Side-chain swaps in a nanobody against an ArsR-type protein

The target, a bacterial HTH arsR-type domain-containing protein: MIKSTAQQFPLSESQIALIARALADSRRFRILIQIGDSEQALPCAEVLKVHPVSAATVSHHTKELERAGLIATLREGKYASFMIQREVLHAYARQLMQI

The starting binder, a nanobody of 126 residues: QVQLVESGGGLVQPGGSLRLSCAASGFTFEATMMNWVRQPPGKGLEWVSGIFAGGGNTTYADSVEGRFTIIRDNDKKMVYLQMTSLKTEDTAVYYCAKDKKGSASSPGGTEILLSEGQGTQVTVSS

Structure prediction before any mutation:
């Protein structure tokens, strides 16, 4: 096993734009927070319990988060669970701090 | 236990091609960003490429962009690095790596990329 200081990976302009657009919606951001508060993959049913929106709306928001790389979706049959991708979120924050 | 097993290295001439493979086990591969890093002779680790778990997005070091392609297969739990237009400066031991869980959340901390394998040697020589 290699144990070394982590390398920072770059985000392209298009990746930065996707992340910025995904974070701009307040409902979507609150969903991201809920997913990030979970130590395990968060079932879609848990998102529906917390947010007063339709299943179709949750599906739209999670697809936008996934397209931006901010979450990964784990599927077991017709059931979906979401896992936050902190390394992408942190890469975005680091690049903002460098402006 | 986490295992990352690299293969596919070898000796090639400048301008040649090679495809590296990485077999992964012991973690939730589908939810993990995967990376290739390399160690040139006598130098430290250099990050080469990464592929997000979500969205299929890829990112590359400037030195390899346009020449290397990272690919993942979640069903087989495999990561590949397709290398083309190889140069002598690409000579290195190549490692498959994943993020260390939790290290990026430390205040002031640096992300740590972890490889479980011994790497695979790529030598580009005339």
């Amino acid at each position: 096993m290699i144990k070394s200081t982590a390398q920072q990976f770059p985000l392209s302009e298009s990746q930065i734009a996707l992340i910025a657009r995904a974070l701009a919606d307040s409902r979507r951001f609150r969903i991201l927070i809920q997913i990030g508060d979970s130590e395990q993959a968060l079932p879609c049913a848990e998102v529906l319990k917390v947010h007063p929106v339709s299943a179709a709306t949750v599906s739209h928001h999670t697809k936008e988060l996934e397209r931006a790389g901010l979450i990964a979706t784990l599927r077991e049959g017709k059931y979906a669970s979401f896992m936050i991708q902190r390394e992408v979120l942190h890469a975005y924050a680091r690049q903002l701090m460098q402006i | 236990q986490v295992q990352l097993v690299e293969s596919g290295g070898g000796l090639v001439q400048p301008g040649g091609s090679l495809r590296l493979s990485c077999a992964a086990s012991g973690f939730t591969f589908e939810a993990t960003m995967m990376n290739w890093v390399r160690q040139p002779p006598g130098k430290g680790l250099e990050w080469v490429s990464g592929i997000f778990a979500g969205g299929g997005n890829t990112t590359y070091a400037d030195s390899v962009e346009g020449r290397f392609t990272i690919i993942r297969d979640n069903d087989k739990k495999m990561v590949y690095l397709q290398m083309t237009s190889l140069k002598t400066e690409d000579t290195a031991v190549y490692y498959c790596a994943k993020d260390k869980k939790g290290s990026a959340s430390s205040p002031g901390g640096t992300e740590i990329l972890l490889s479980e394998g011994q790497g695979t040697q790529v030598t580009v020589s005339s």

The site takes in the target's N-terminal stretch from Met1 to Leu11, helical residues including Gln15, Glu66, Arg67, Glu87, Val88 and His90, and a strand surface bearing Ala72, Leu74 and Met83. Numbering runs sequentially along each chain, without an antibody scheme.

All structures are modelled, and every verdict on binding is a prediction from those models, not a measurement. Each step swaps binder residues in the incumbent, the best design so far, and is judged against it.

Step 1. Would isoleucine in place of Asn57 help or hurt the interaction with the target? Result: hurt, and badly, the prediction says. Asn57 hydrogen-bonds to the backbone of target Arg67, while the variant has no reliable placement on the target. Isoleucine's side chain cannot form hydrogen bonds, which may explain the loss.

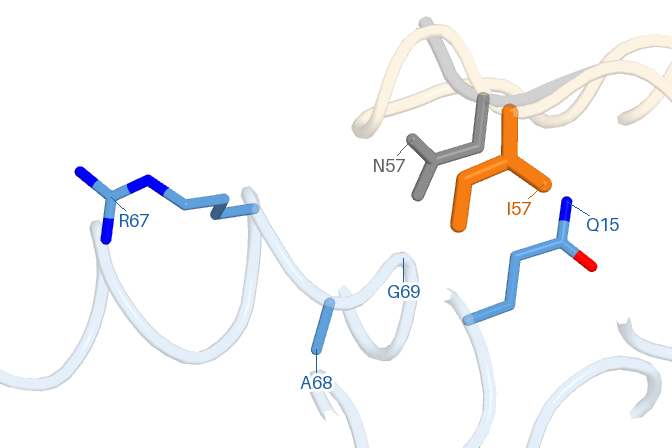
Isoleucine (new, orange) in place of Asn57 (old, gray), with target Gln15, Arg67, Ala68 and Gly69 (blue). Throughout, dashed lines are the polar contacts of just the one model drawn; the text goes by what most predictions agree on, which may be fewer bonds.

Step 2. Is valine in place of Ala31, with tryptophan in place of Ala53, harmful or helpful? Result: very harmful, as modelled. Ala31 rests against target Met83, its backbone hydrogen-bonding to Gln85, and Ala53 grazes target Ala72 and Gln85. No dependable complex emerges. Tryptophan may be too bulky here, but neither swap is tested alone.

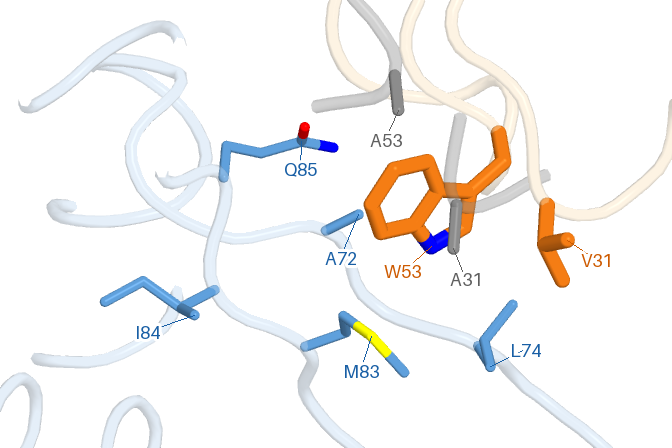
Tryptophan at 53 and valine at 31, with target Ala72, Met83 and Gln85.

Step 3. Is binding preserved with asparagine in place of Met33? Result: no, predicted binding is greatly reduced. Met33 lies against target Phe9 and Glu87, between an aromatic ring and an acid. The variant cannot be placed with confidence, so the contacts do not show why asparagine suits this spot poorly.

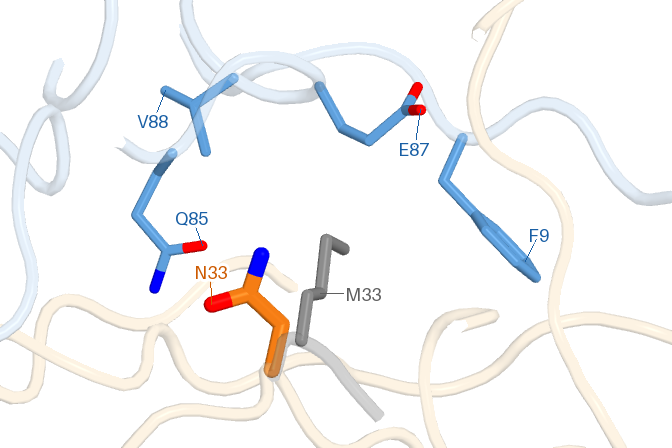
Asparagine in place of Met33, with target Phe9, Glu87 and Val88.

Step 4. Are tyrosine in place of Glu30, arginine in place of Gly54 and phenylalanine in place of Leu113 neutral for binding? Result: no, they are predicted to be strongly detrimental. Glu30 and Gly54 only brush the target, whereas Leu113 sits against its Gln7. All the replacements are larger, so crowding is plausible, though their contacts are unresolved.

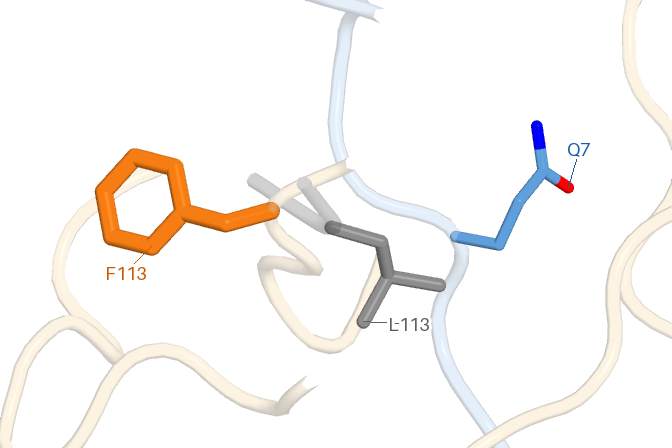
Phenylalanine in place of Leu113, overlaid on the earlier pose, with target Gln7.

Step 5. With tyrosine in place of Ala53 and histidine in place of Ala104, how well does this binder bind? Result: probably far less well, by prediction. Ala53 skims target Ala72 and Gln85, and Ala104 has no steady partner. The variant's position is uncertain, but another setback with an aromatic at 53 suggests limited room there.

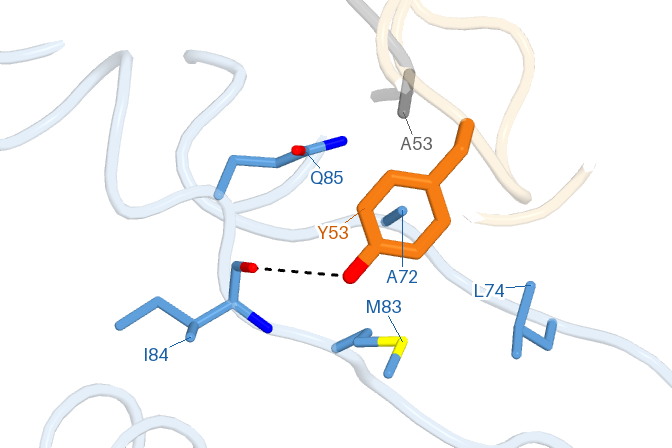
Tyrosine in place of Ala53, with target Ala72, Met83 and Gln85.

Step 6. With phenylalanine in place of Thr58 and glycine in place of Ser115, is binding tightened or loosened? Result: much loosened, by the look of the model. Thr58 and Ser115 use their backbones to hydrogen-bond to target Gln15 and Ile2, respectively. Such bonds could survive a swap, yet no convincing complex forms. Glycine's flexibility may contribute.

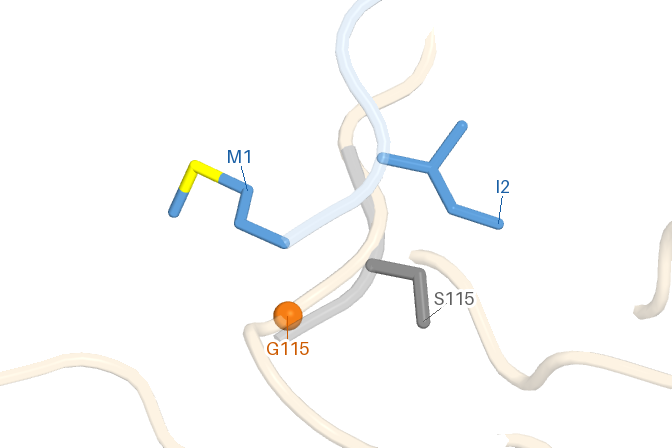
Glycine in place of Ser115, overlaid on the earlier pose, with target Met1 and Ile2.

Step 7. Would aspartate in place of Glu30, lysine in place of Gly55 and phenylalanine in place of Ser115 help or hurt? Result: hurt, severely, in the prediction. Gly55 bonds backbone to backbone with target Glu66, as Ser115 does with target Ile2. The variant finds no clear fit. Glycine may allow a backbone shape that lysine resists, although that swap is not isolated.

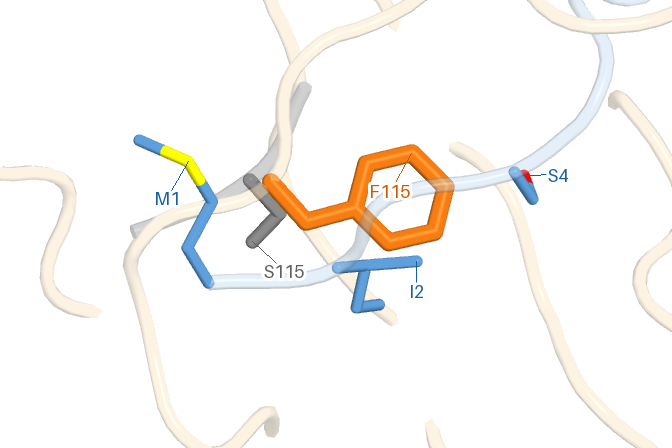
Phenylalanine in place of Ser115, overlaid on the earlier pose, with target Met1, Ile2 and Ser4.

Step 8. Is tyrosine in place of both Ala31 and Phe52, with valine in place of Met33, harmful or helpful? Result: very harmful, as computed. Ala31 meets target Met83, Met33 meets target Phe9, and Phe52 nestles among target Phe9, Leu11 and Val88. Separate hydrophobic patches change at once, and without a trustworthy structure the blame cannot be divided.

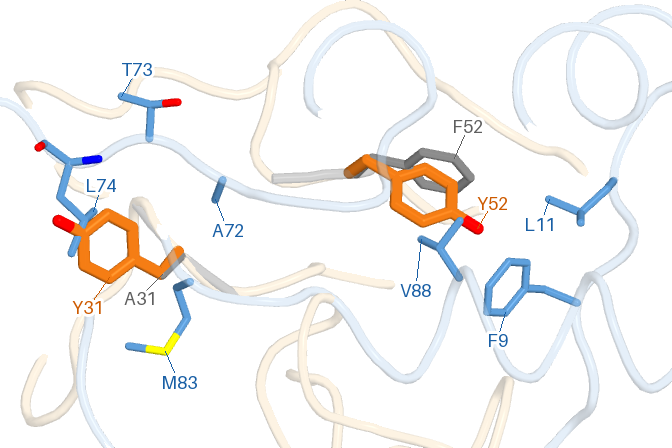
Tyrosines at 31 and 52, overlaid on the earlier pose, with target Phe9, Leu11, Leu74 and Met83.

Step 9. Is binding preserved with arginine in place of Gly54? Result: no, it is expected to fall sharply. Gly54 lightly touches target Glu66, Gly69 and Ile71. Arginine might seem a partner for that glutamate, but the variant has no settled position. The loop probably needs glycine's smallness or flexibility, and this swap could suffice to explain step 4.

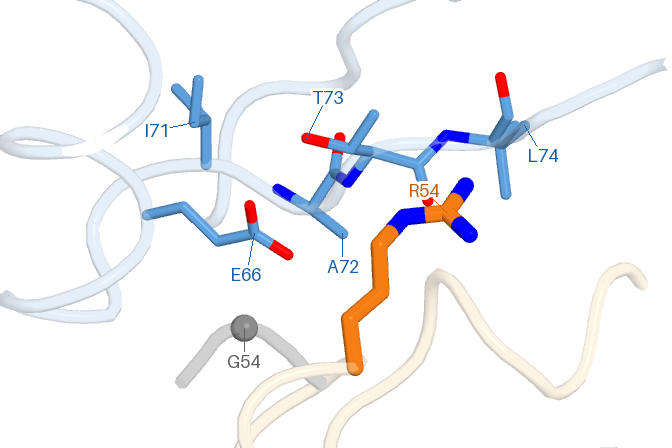
Arginine in place of Gly54, overlaid on the earlier pose, with target Glu66 and Ile71.

Step 10. Is tyrosine in place of Thr28, with valine in place of Ile112, a neutral change? Result: no, it is modelled as highly detrimental. Thr28 leans on target Leu74, and Ile112 scarcely reaches target Ser4. The new contacts cannot be read reliably, leaving the cause open.

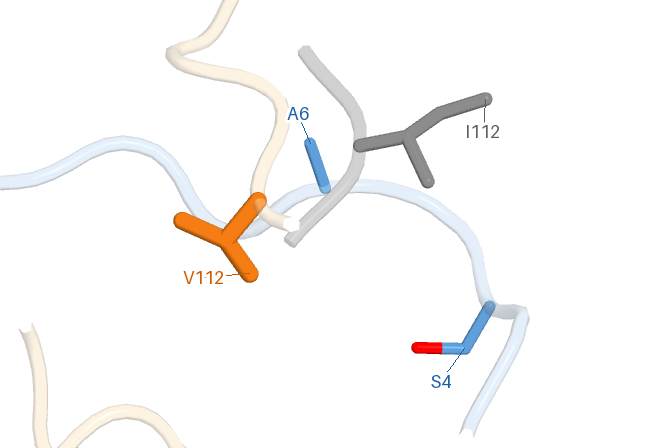
Valine in place of Ile112, overlaid on the earlier pose, with target Ser4 and Ala6.

Step 11. With methionine in place of both Gly54 and Ile112, and serine in place of Leu113, how well does the binder bind? Result: probably much less well, according to the model, which yields no credible complex. Losing Gly54 is again suspect, though serine also offers less surface than Leu113 for packing against target Gln7.

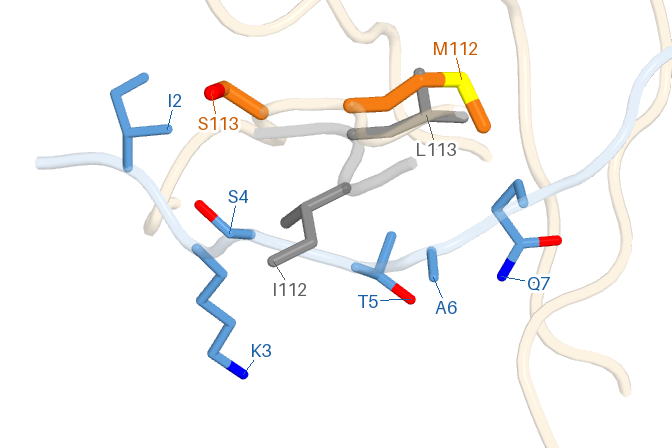
Methionine at 112 and serine at 113, with target Ile2 through Gln7.

Step 12. With glutamate in place of Leu114, is binding tightened or loosened? Result: greatly tightened, as predicted. Leu114 lies against target Lys3, whereas Glu114 lies against target Ile2. Binder Tyr95 now meets Lys3, binder Phe52 reaches target Glu87, and binder Glu111 pairs its backbone with that of target Gln7, while binder Glu116 loses target Met1. An acid may suit the positive charge around Lys3 and the N-terminus, but no salt bridge appears, so the gain may come from the rearrangement. This variant becomes the incumbent.

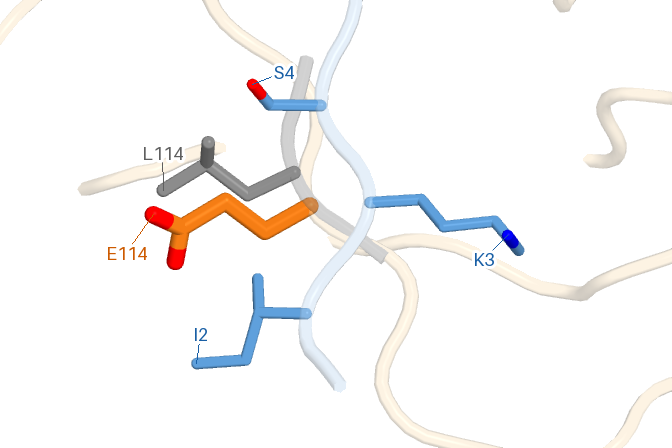
Glutamate in place of Leu114, with target Ile2, Lys3 and Ser4.

Step 13. Would tyrosine in place of Gly108 help or hurt the interaction? Result: hurt, by prediction. Gly108 hardly touches target Arg94. Tyrosine reaches target Met97, and binder Gly109 gains a backbone hydrogen bond to target Gln8, but binder Phe52 loses target Glu87. New contacts at the rim may come at the expense of the central fit.

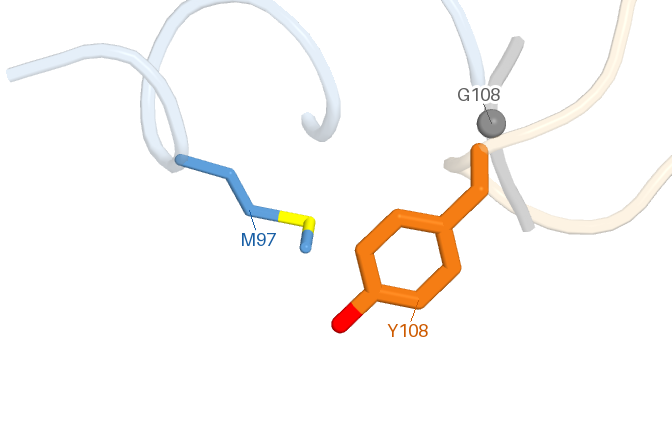
Tyrosine in place of Gly108, with target Met97.

Step 14. Is valine in place of Phe52, with serine in place of Thr59, harmful or helpful? Result: very harmful to predicted binding. Phe52 contacts target Phe9, Leu11, Glu87 and Val88. Thr59 also touches Phe9 and hydrogen-bonds to the backbone of target Pro10. Both swaps trim nonpolar surface around Phe9, perhaps why no secure fit is found.

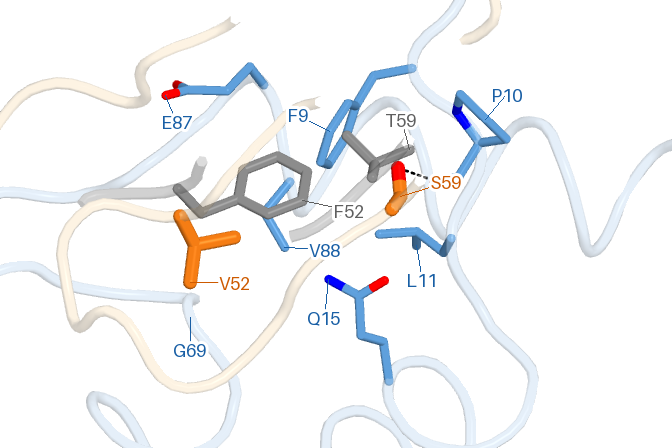
Valine at 52 and serine at 59, with target Phe9, Pro10, Leu11 and Val88.

Step 15. Is binding preserved with tyrosine in place of Phe52? Result: no, computed binding is much reduced. The ring keeps target Leu11, Glu87 and Val88 but loses Phe9. Binder Thr59 also loses Phe9, although binder Asn35 picks it up. The added hydroxyl seems enough to upset this largely nonpolar cluster.

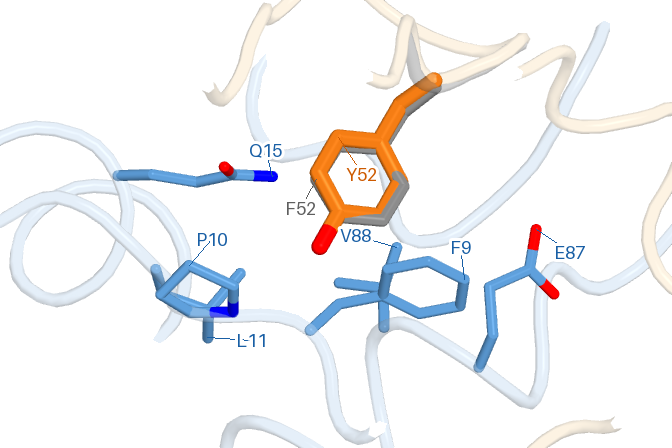
Tyrosine in place of Phe52, with target Phe9, Leu11, Glu87 and Val88.

Step 16. Are leucine in place of Asn57, isoleucine in place of Lys101 and glutamine in place of Gly108 neutral for binding? Result: no, they are expected to be very detrimental. In the incumbent, Asn57 rests on target Gln15, while Lys101 and Gly108 make only glancing contact. The variant's placement is unreliable. As in step 1, a hydrophobe at 57 may be unwelcome, but the other swaps could contribute.

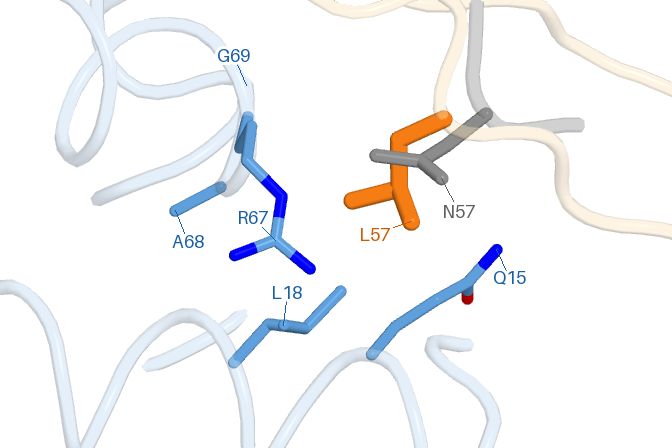
Leucine in place of Asn57, with target Gln15, Leu18 and Arg67.

Step 17. With glutamine in place of Glu30 and isoleucine in place of Ala31, how well does the binder bind? Result: probably better than before, the model suggests. Where Glu30 only grazes the target, Gln30 lies against its Leu74 and hydrogen-bonds to its Arg75 backbone. Ile31 keeps alanine's contacts with target Met83 and Gln85 and adds Ala72 and Leu74. Binder Asn57 also regains its bond to target Arg67. An amide donor and a larger hydrophobe plausibly suit this strand surface, though their shares are unknown. Both are carried forward.

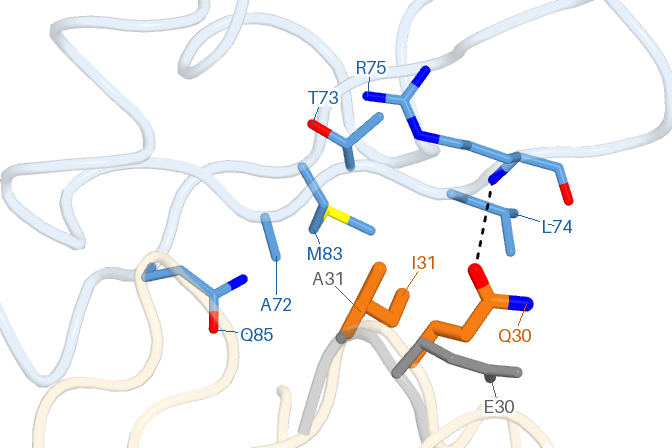
Isoleucine at 31 and glutamine at 30, with target Ala72, Leu74, Arg75 and Met83.

Step 18. With phenylalanine in place of Met33, arginine in place of Gly55 and leucine in place of Gly108, is binding tightened or loosened? Result: greatly loosened, in the model. Met33 touches target Phe9 and Glu87, and the backbones of Gly55 and Gly108 bond to target Glu66 and Gln8, respectively. Added bulk may disturb any of these, but no firm structure shows which.

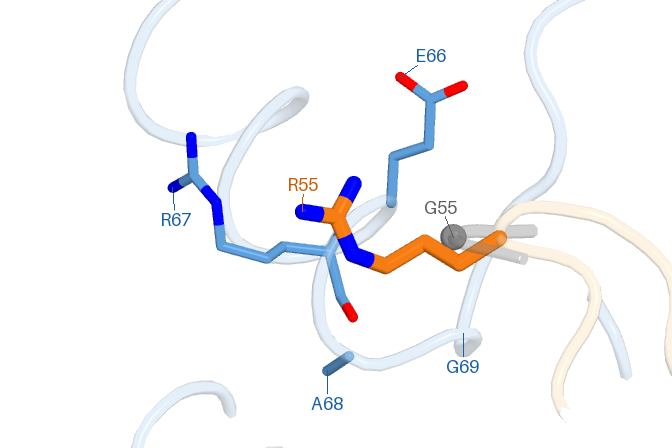
Arginine in place of Gly55, with target Glu66 through Gly69.

Step 19. Would serine in place of both Met33 and Ala104, with asparagine in place of Glu111, help or hurt? Result: help, the prediction says. Ser33 trades methionine's packing for a hydrogen bond to target Glu87. The Ser104 backbone bonds to target His90, which alanine only brushes. Asn111 gives up glutamate's contacts with target Glu87 and His90, keeps those with Phe9 and Gln7, and adds a bond to the Gln7 backbone. Binder Asn35 and Phe52 gain target Phe9 and Gln15, respectively. Removing an acid beside Glu87 may ease repulsion, but no swap is isolated. All are kept.

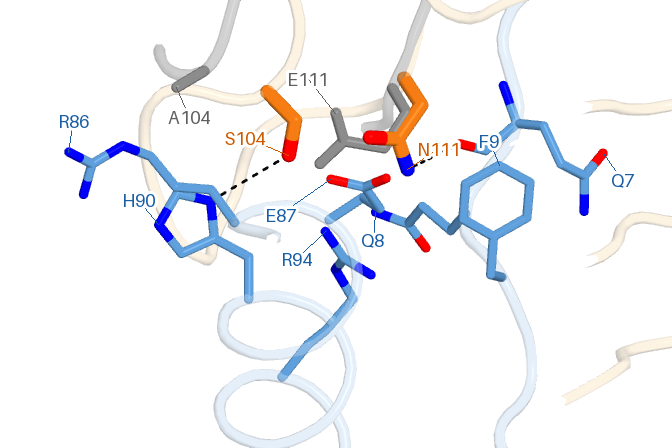
Asparagine at 111 and serine at 104, with target Gln7, Phe9, Glu87 and His90.

The best design combines steps 12, 17 and 19, has a confidently modelled interface, and is predicted to bind far better than the start: QVQLVESGGGLVQPGGSLRLSCAASGFTFQITSMNWVRQPPGKGLEWVSGIFAGGGNTTYADSVEGRFTIIRDNDKKMVYLQMTSLKTEDTAVYYCAKDKKGSSSSPGGTNILESEGQGTQVTVSS

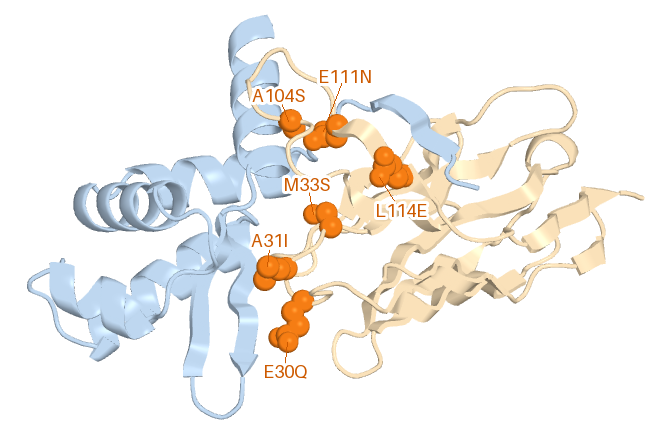
The final complex, with the target pale blue, the binder pale orange and changed side chains as orange spheres.

What does this target want from a binder? The predictions favor a nonpolar center around target Phe9, supplied by binder Trp47, Phe52 and Thr59, with phenylalanine preferred to tyrosine at 52. On the strand surface around target Leu74, they favor a hydrophobic Ile31 together with a hydrogen-bonding Gln30, alongside Thr28. Near target Glu87 and His90, they favor the neutral, polar set of Ser33, Ser104 and Asn111. Along the target's N-terminal strand, binder positions 111, 113 and 115 pair backbone to backbone, and glutamate at 114 is the only swap to improve the prediction on its own.

The predictions also favor keeping Gly54, Gly55 and the amide of Asn57 near target Glu66 and Arg67. Single swaps argue against asparagine at 33, arginine at 54, isoleucine at 57 and tyrosine at 108. The case against large side chains at 53 and 55 is less certain, since it rests on combined swaps.